The target is a BrnT family toxin from an unclassified Acidiphilium.

Target sequence: MIFEWNEAKRERVLTERGIDFLDLAASLFDGRAVITMPSRRGDEERFITIGLIEGRSFALVWVRRDEAIRLITARRARDGEERTYRTVHG

Starting nanobody (both chains are numbered sequentially): QVQLVESGGGLVQAGGSLTLSCVASGRTYSILLMGWFRQAPGKEREFVAAIDWITGRTNYADSVKGRFTISRDDAKNTVYLQMNSLKPEETAVYYCAASRIQVNVPLIGIYSYWGQGTQVTVSS

Modelled complex:
Amino acid sequence: MIFEWNEAKRERVLTERGIDFLDLAASLFDGRAVITMPSRRGDEERFITIGLIEGRSFALVWVRRDEAIRLITARRARDGEERTYRTVHG
Amino acid sequence: QVQLVESGGGLVQAGGSLTLSCVASGRTYSILLMGWFRQAPGKEREFVAAIDWITGRTNYADSVKGRFTISRDDAKNTVYLQMNSLKPEETAVYYCAASRIQVNVPLIGIYSYWGQGTQVTVSS
């Protein structure tokens, strides 16, 4: 799996939120239990992947490219997203 | 809108093999998960296998592990189910299904698109 991203955006998210979304992506796509769903419609469909890392829930926003996953941003999961995750995966 | 068309069903002797195909058309770039379910007469539709369309990771029902293989051909928007060592109990209508949601457990409720089904009959 190949990731691409904007480096300035990665640094900004890391500084402002304490989340390195490249490390997050590597963890969320390692085979662990996740939920991925569309996040908006329009010109290019985005996806949100929700998963747990050491008991804390995260949301990773990405878009599909031909041979890669383009990472857009990351944040902590919202309460509703965490509930959906726990309903599906327990 | 996604359309799914199955093919490859038929009659086969126990112990035999069969390959099912499912071609997806329409807005297929939004599909994250494709899978196969089956329904025998008088029974509920049950999970058989699924493939994560992005990662290629597969998941199988315990009853078919080691005998069935799900695979994909991205260029043709096609998913396949290779069924080996078929048992009479596997006689059913097999359905292709697709979801815009990906989860790592077999949940029938997330699949929004379904094919018409293809009959597989395994004679003893």
């Amino acid at each position: 799996m190949i990731f691409e991203w904007n480096e300035a955006k990665r640094e900004r998210v890391l500084t402002e939120r304490g989340i390195d979304f490249l490390d997050l992506a590597a963890s969320l796509f390692d085979g662990r239990a996740v939920i991925t769903m569309p996040s908006r419609r329009g010109d290019e469909e985005r996806f949100i992947t929700i998963g747990l890392i050491e008991g804390r829930s995260f949301a990773l926003v990405w878009v599909r490219r031909d041979e890669a996953i383009r990472l857009i941003t990351a944040r902590r999961a919202r309460d509703g997203e965490e509930r959906t995750y726990r309903t599906v995966h327990g | 809108q996604v359309q799914l068309v199955e093919s490859g069903g038929g009659l086969v002797q126990a112990g035999g093999s069969l390959t099912l195909s499912c071609v997806a058309s329409g807005r297929t770039y939004s599909i994250l998960l494709m899978g196969w379910f089956r329904q025998a007469p008088g029974k509920e539709r049950e999970f058989v296998a699924a493939i994560d369309w992005i990662t290629g990771r597969t998941n199988y029902a315990d009853s078919v592990k080691g005998r069935f293989t799900i695979s994909r051909d991205d260029a043709k928007n096609t998913v396949y189910l290779q069924m080996n060592s078929l048992k009479p109990e596997e006689t059913a209508v097999y359905y292709c299904a697709a979801s815009r949601i990906q989860v790592n457990v077999p949940l029938i409720g997330i699949y929004s698109y379904w094919g018409q089904g293809t009959q597989v009959t395994v004679s003893s």

All structures and binding outcomes here are computational estimates, and none has been measured.

## Round 1: L32S/N104S

With L32S/N104S, binding is expected to fall far below that of the parent sequence, the best design so far. Binder L32, in CDR1, rests against target T36 and F47, while N104, in CDR3, lies against target A33 and hydrogen-bonds to the V34 backbone. The variant cannot be placed reliably on the target. Serine may be too short for either job, but the pairing hides which loss matters more.

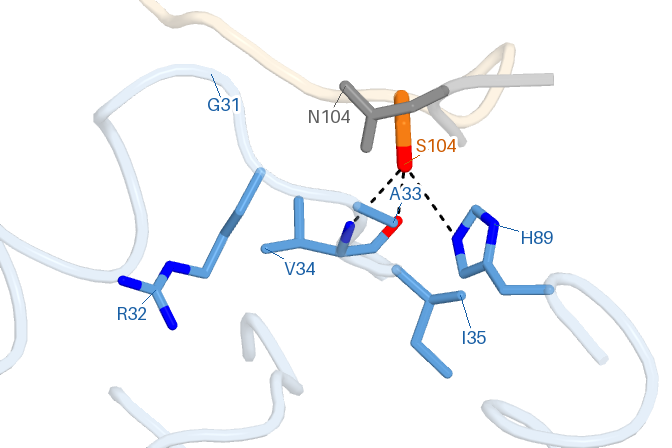
N104S near target A33, V34 and H89, with the old side chain gray, the new one orange and target residues blue. Throughout, dashed lines are the polar contacts of just the one model drawn; only those that persist from model to model count as bonds in the text.

## Round 2: R27F/S30R

The sequence containing R27F/S30R is predicted to bind more loosely than the parent sequence. In CDR1, position 27 has no stable contact either way, and R30 only brushes target E45, F47 and R64. CDR2 also shifts: W53 gains target W62 and R64, while I54 trades target R64 and I69 for F29. These exchanges do not clearly explain the decline.

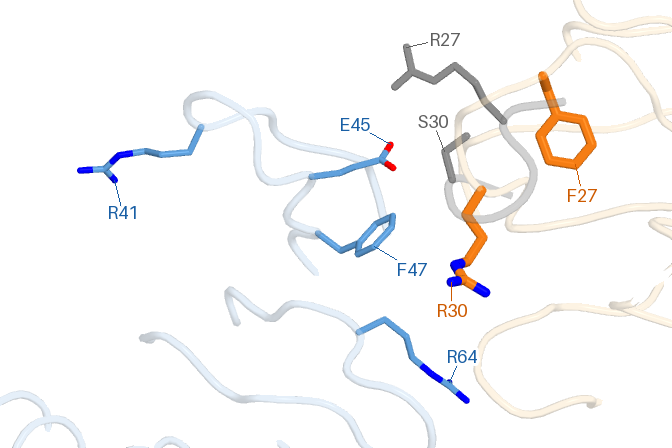
R27F/S30R with target R41, E45, F47 and R64.

## Round 3: R100I

Set against the parent sequence, the R100I variant is the weaker predicted binder. R100, in CDR3, lies against target P38 and forms a salt bridge with E45. Isoleucine keeps neither interaction and only grazes target T36, M37 and P38. A greasy side chain may be poorly suited to a spot so close to charged groups.

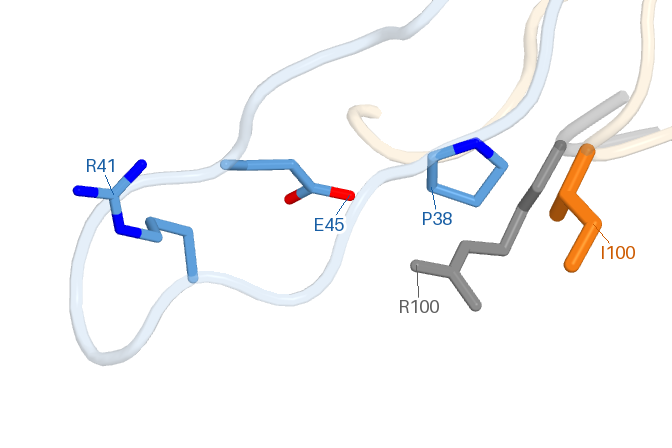
R100I beside target P38, R41 and E45.

## Round 4: T28I/R57N

Introduced into this binder, T28I/R57N is a predicted improvement. Position 28, previously without a stable contact, now hydrogen-bonds through its backbone to target R64, while the shorter N57 in CDR2 draws back from target G31. Binder Y29 gains target D66, and W53 gains W62 and R64, as I54 loses R64 and I69 and T55 loses M1.

The new bond does not use the isoleucine side chain, so the benefit may come from how the loops settle. Neither mutation can be credited alone, and both enter the parent sequence.

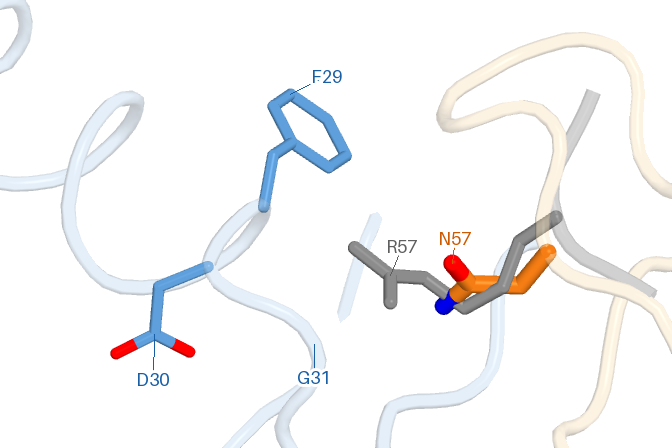
R57N beside target F29, D30 and G31.

## Round 5: Y29I/N104D

Y29I/N104D produces much looser predicted binding than the parent sequence. Binder Y29 lies against target R64 and D66 and hydrogen-bonds to D66, whereas isoleucine keeps only R64. D104 loses the bond to the target V34 backbone, plausibly because aspartate lacks asparagine's amide donor. The CDR2 contacts also rearrange, and the blame cannot be divided between the mutations.

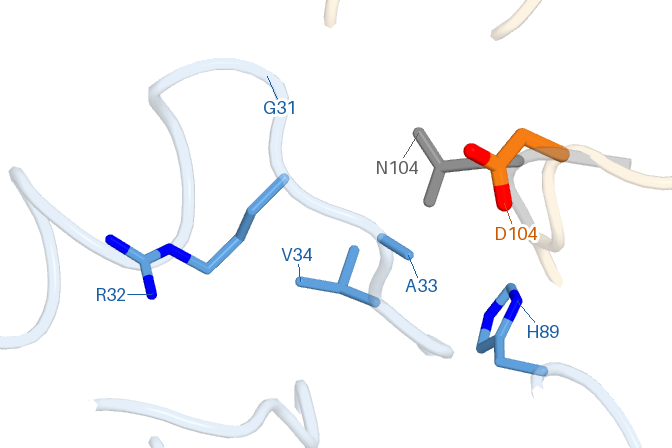
N104D near target A33, V34 and H89.

## Round 6: I54L

With I54L, binding is expected to decrease. I54, in CDR2, sits against target F29, T36 and W62. Leucine keeps both aromatic partners and reaches M1 and I69, but loses T36, and binder T55 slips off target F29. Since the two side chains are equal in size and similarly hydrophobic, this patch probably prefers isoleucine's shape, which branches closer to the backbone.

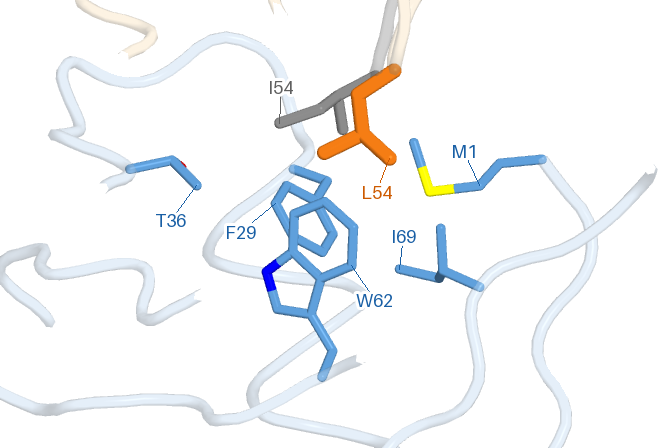
I54L among target M1, F29, T36, W62 and I69.

## Round 7: L32Y/V103A

The sequence containing L32Y/V103A is predicted to bind far more loosely. In the parent sequence, L32 meets target T36, F47 and W62, and V103, in CDR3, meets target I35 and V88. No dependable complex emerges for the variant. Tyrosine could crowd the first patch and alanine could underfill the second, and either might be enough.

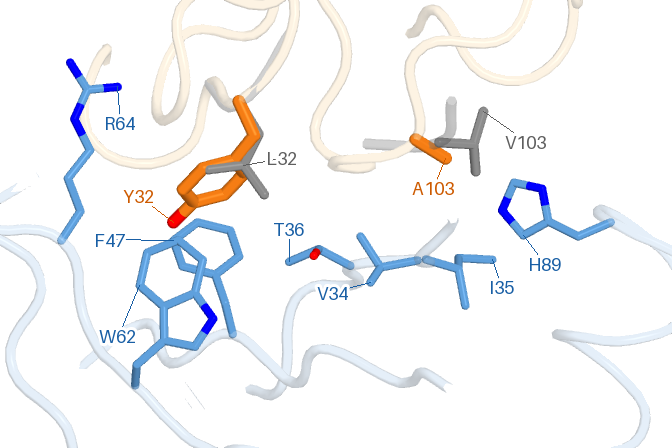
L32Y/V103A laid onto the parent sequence's pose, near target I35, T36, F47 and W62.

## Round 8: I54S/I101V

Between the I54S/I101V variant and the parent sequence, the variant is predicted to bind much more weakly, and its position on the target is uncertain. Serine removes the hydrophobic bulk that I54 sets against target F29, T36 and W62. Valine trims I101, a CDR3 residue touching target M37. I54S is the harsher chemical change and the likelier cause, though it is not tested alone.

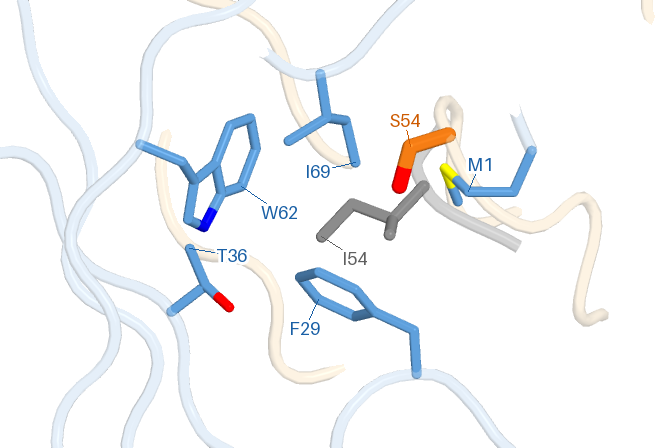
I54S laid onto the parent sequence's pose, among target F29, T36 and W62.

## Round 9: L32M

On its own, L32M is a large setback for predicted binding. Methionine still reaches target T36 and F47 but loses W62. That modest difference hardly accounts for so steep a drop. One reading is that the site needs leucine's compact, branched shape, which a flexible, unbranched chain cannot supply despite being hydrophobic.

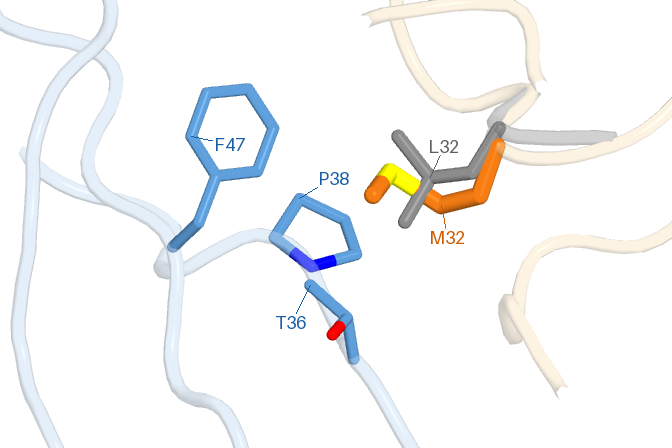
L32M near target T36, P38 and F47, with the old binder laid onto the new pose.

## Round 10: Y29F

Y29F produces about the same predicted binding as the parent sequence, which is retained. Phenylalanine still lies against target R64 and D66, but without a hydroxyl it cannot hydrogen-bond to D66. In CDR3, V105 picks up target H89 and L107 picks up V88. The hydroxyl appears dispensable here, perhaps because the ring does most of the work or because those gains compensate.

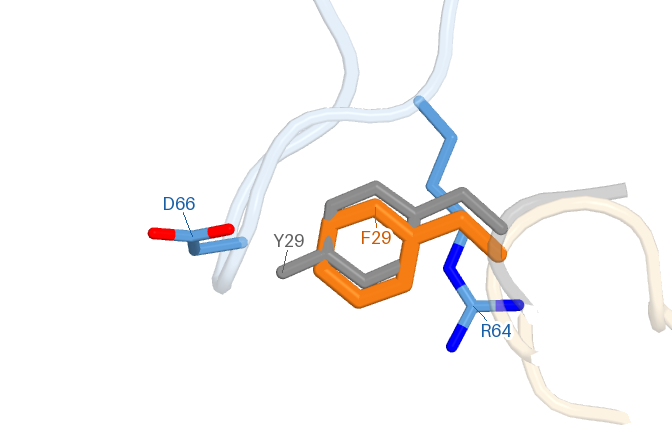
Y29F beside target R64 and D66.

## Round 11: R100L

With R100L, binding is expected to drop sharply. Leucine gives up the salt bridge to target E45 and only skims T36 and P38. In CDR1, S30 gains a hydrogen bond to target E45, while I28 loses its bond to R64 and Y29 leaves D66. As with isoleucine, a nonpolar side chain seems to find little to bury itself against here.

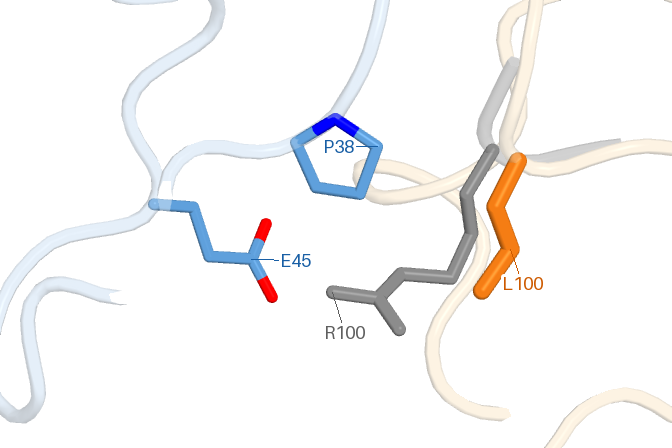
R100L beside target P38 and E45.

## Round 12: R100Y

The sequence containing R100Y is predicted to bind more loosely. Tyrosine preserves the contact with target P38 but cannot form a salt bridge with E45. Covering the proline is apparently not enough, and this position may prefer a charged side chain to a largely nonpolar ring.

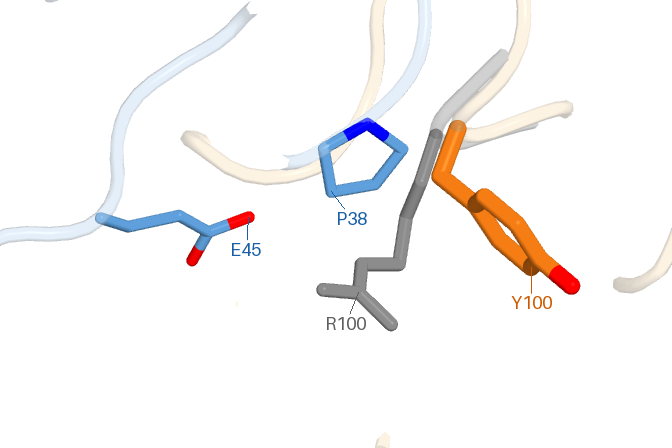
R100Y beside target P38 and E45.

## Round 13: S30V

The S30V variant and the parent sequence are predicted to bind about equally, so the parent sequence stays. Serine lightly touches target E45 and F47, and valine only F47, as befits a position at the rim. Binder I28 loses its bond to target R64 and Y29 leaves D66 at no evident cost, suggesting that those same losses do not explain round 11.

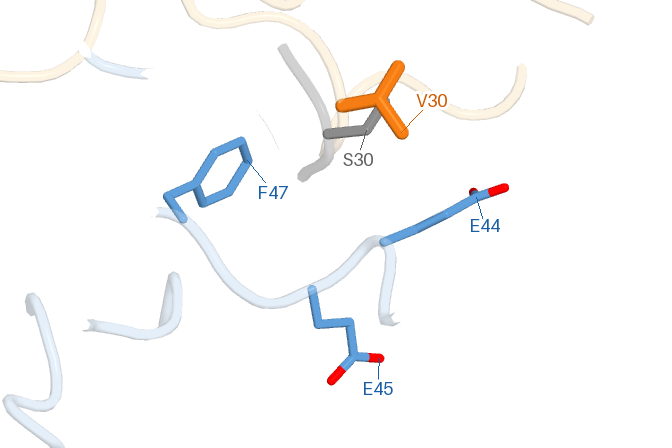
S30V near target E44, E45 and F47.

## Round 14: I31L/L32A

Introduced together, I31L/L32A is a severe predicted setback, leaving no trustworthy binding position. Binder I31 hydrogen-bonds to target R64 through its backbone, which leucine could in principle also do. Alanine, however, removes most of the side chain that L32 presents to target T36, F47 and W62. Given round 9, L32A is the stronger suspect, although I31L may contribute.

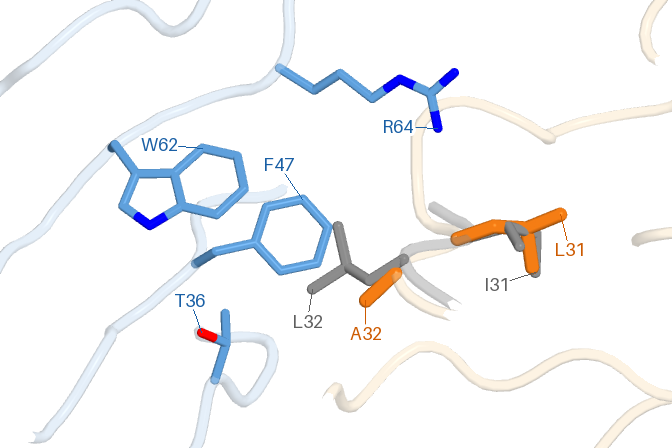
I31L/L32A laid onto the parent sequence's pose, near target T36, F47, W62 and R64.

## Round 15: Y29F/Q102R

Y29F/Q102R produces far looser predicted binding, and the complex cannot be modelled with confidence. Y29F alone is neutral in this same parent sequence, which points to Q102R or to the combination. Q102, in CDR3, pairs backbone to backbone with T36 on a target strand. Arginine has the same backbone, so its length or charge probably prevents that close approach.

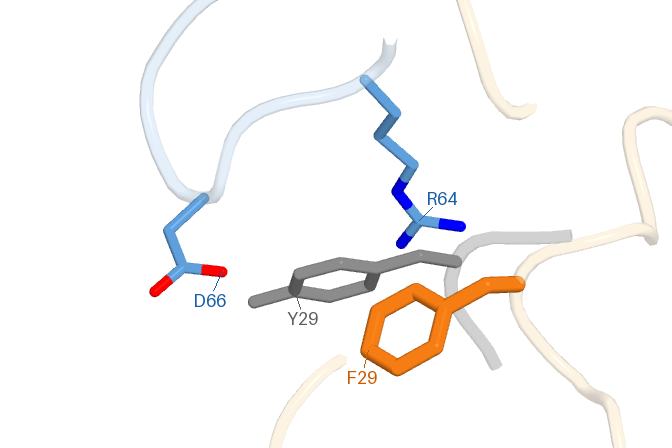
Y29F beside target R64 and D66.

## Round 16: Q102N

With Q102N, binding is expected to decrease. The backbone pairing with target T36 survives, and binder V103 gains a backbone hydrogen bond to target H89. However, N104 loses its bond to the target V34 backbone, W53 leaves W62, and T55 leaves F29. Shortening the side chain by one carbon seems to change how the whole binder sits, even with the amide preserved.

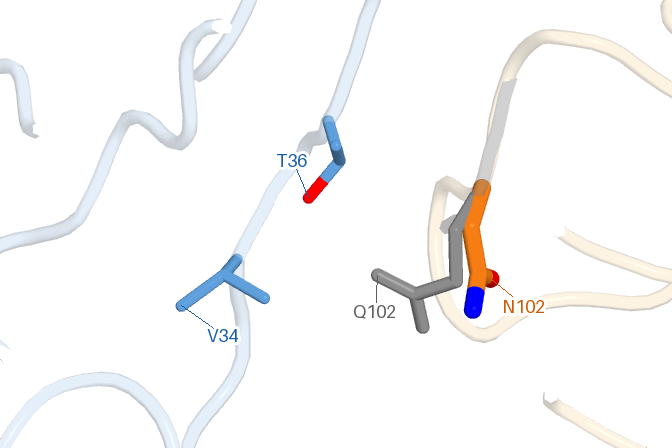
Q102N beside target V34 and T36.

## Round 17: T55V/G109E

The sequence containing T55V/G109E is predicted to bind more tightly. Valine replaces threonine's hydroxyl with a methyl group, keeping target F29 and adding M1, which suits these nonpolar neighbors. Position 109, in CDR3, has no stable contact before or after. Binder Y29 and W53 gain backbone hydrogen bonds to target R64, and N57 bonds to the target F29 backbone, while I28 releases R64 and Y29 releases D66.

T55V offers the more direct explanation, but an indirect effect of G109E cannot be excluded. Both join the parent sequence.

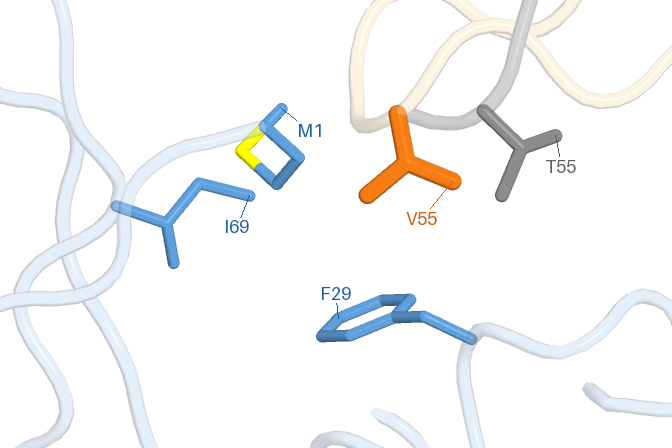
T55V among target M1, F29 and I69.

## Round 18: I31E/L32Y

Against the new parent sequence, the I31E/L32Y variant is predicted to bind much more weakly and finds no convincing placement. Glutamate brings a charge to the residue whose backbone holds target R64, while tyrosine replaces the leucine lying against target T36 and F47. Crowding at position 32 would agree with round 7, but neither round isolates it.

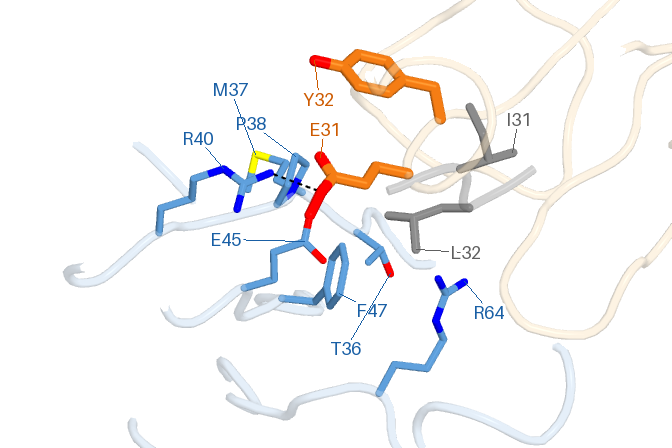
I31E/L32Y near target T36, E45, F47 and R64.

## Round 19: R100E

Introduced into this binder, R100E is a predicted improvement and is carried forward. The salt bridge to target E45 disappears, and glutamate makes only glancing contact with T36, M37 and P38. Meanwhile, binder Y29 gains a hydrogen bond to the target E45 backbone, and L32 regains W62.

The salt bridge is therefore not essential in this parent sequence. Glutamate may remain comfortably hydrated while letting CDR1 settle closer, though its own contacts do not explain the gain.

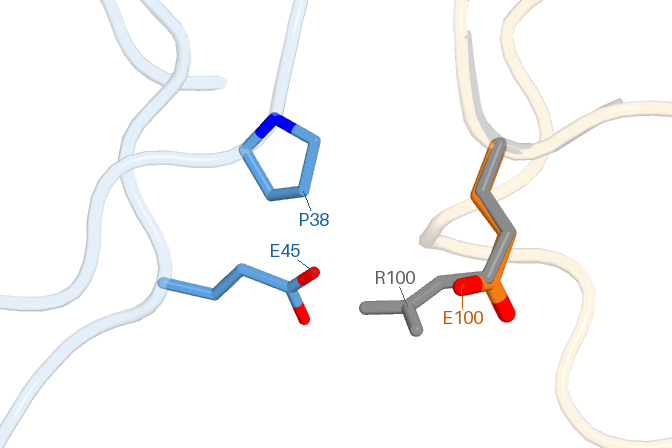
R100E beside target P38 and E45.

## What this target wants

The best design overall carries T28I/T55V/R57N/R100E/G109E and is predicted to bind far better than the starting nanobody, with a confidently modelled interface.

Final sequence: QVQLVESGGGLVQAGGSLTLSCVASGRIYSILLMGWFRQAPGKEREFVAAIDWIVGNTNYADSVKGRFTISRDDAKNTVYLQMNSLKPEETAVYYCAASEIQVNVPLIEIYSYWGQGTQVTVSS

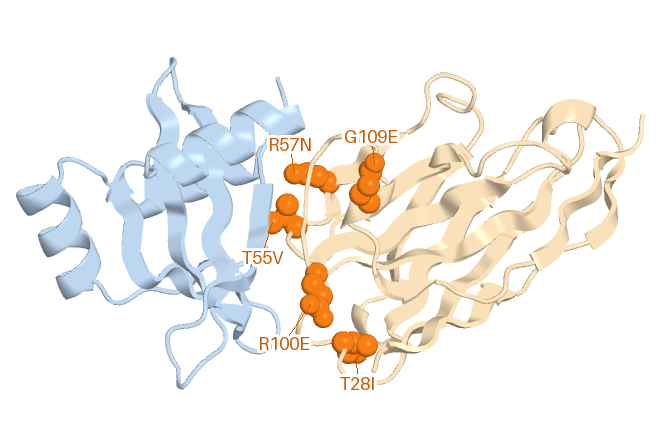
The whole final complex, with the target pale blue, the binder pale orange and the side chains that differ from the start as orange spheres.

The predictions favor precisely shaped hydrophobic side chains at the center: binder L32 against target T36, F47 and W62, and I54 against target F29, T36 and W62. Even methionine at 32 or leucine at 54 lowers predicted binding. Beside them, V55 covers target M1 and F29, and N57 bonds to the F29 backbone, although each arrives with a second mutation.

In CDR3, the predictions favor glutamine at 102, which holds target T36 through both backbone and side chain. They also support keeping N104 for its bond to the target V34 backbone and V103 against I35 and V88, though neither is tested alone. Binder V105 and L107 add nonpolar contact with target H89 and V88.

Target R64 is held by backbone hydrogen bonds from binder Y29, I31 and W53. An aromatic ring appears suitable at 29, and position 30 tolerates serine or valine. At 100, glutamate is favored over arginine, and arginine over isoleucine, leucine or tyrosine. The changes to avoid are reshaping L32 or I54, lengthening or shortening Q102, and placing a largely nonpolar side chain at 100.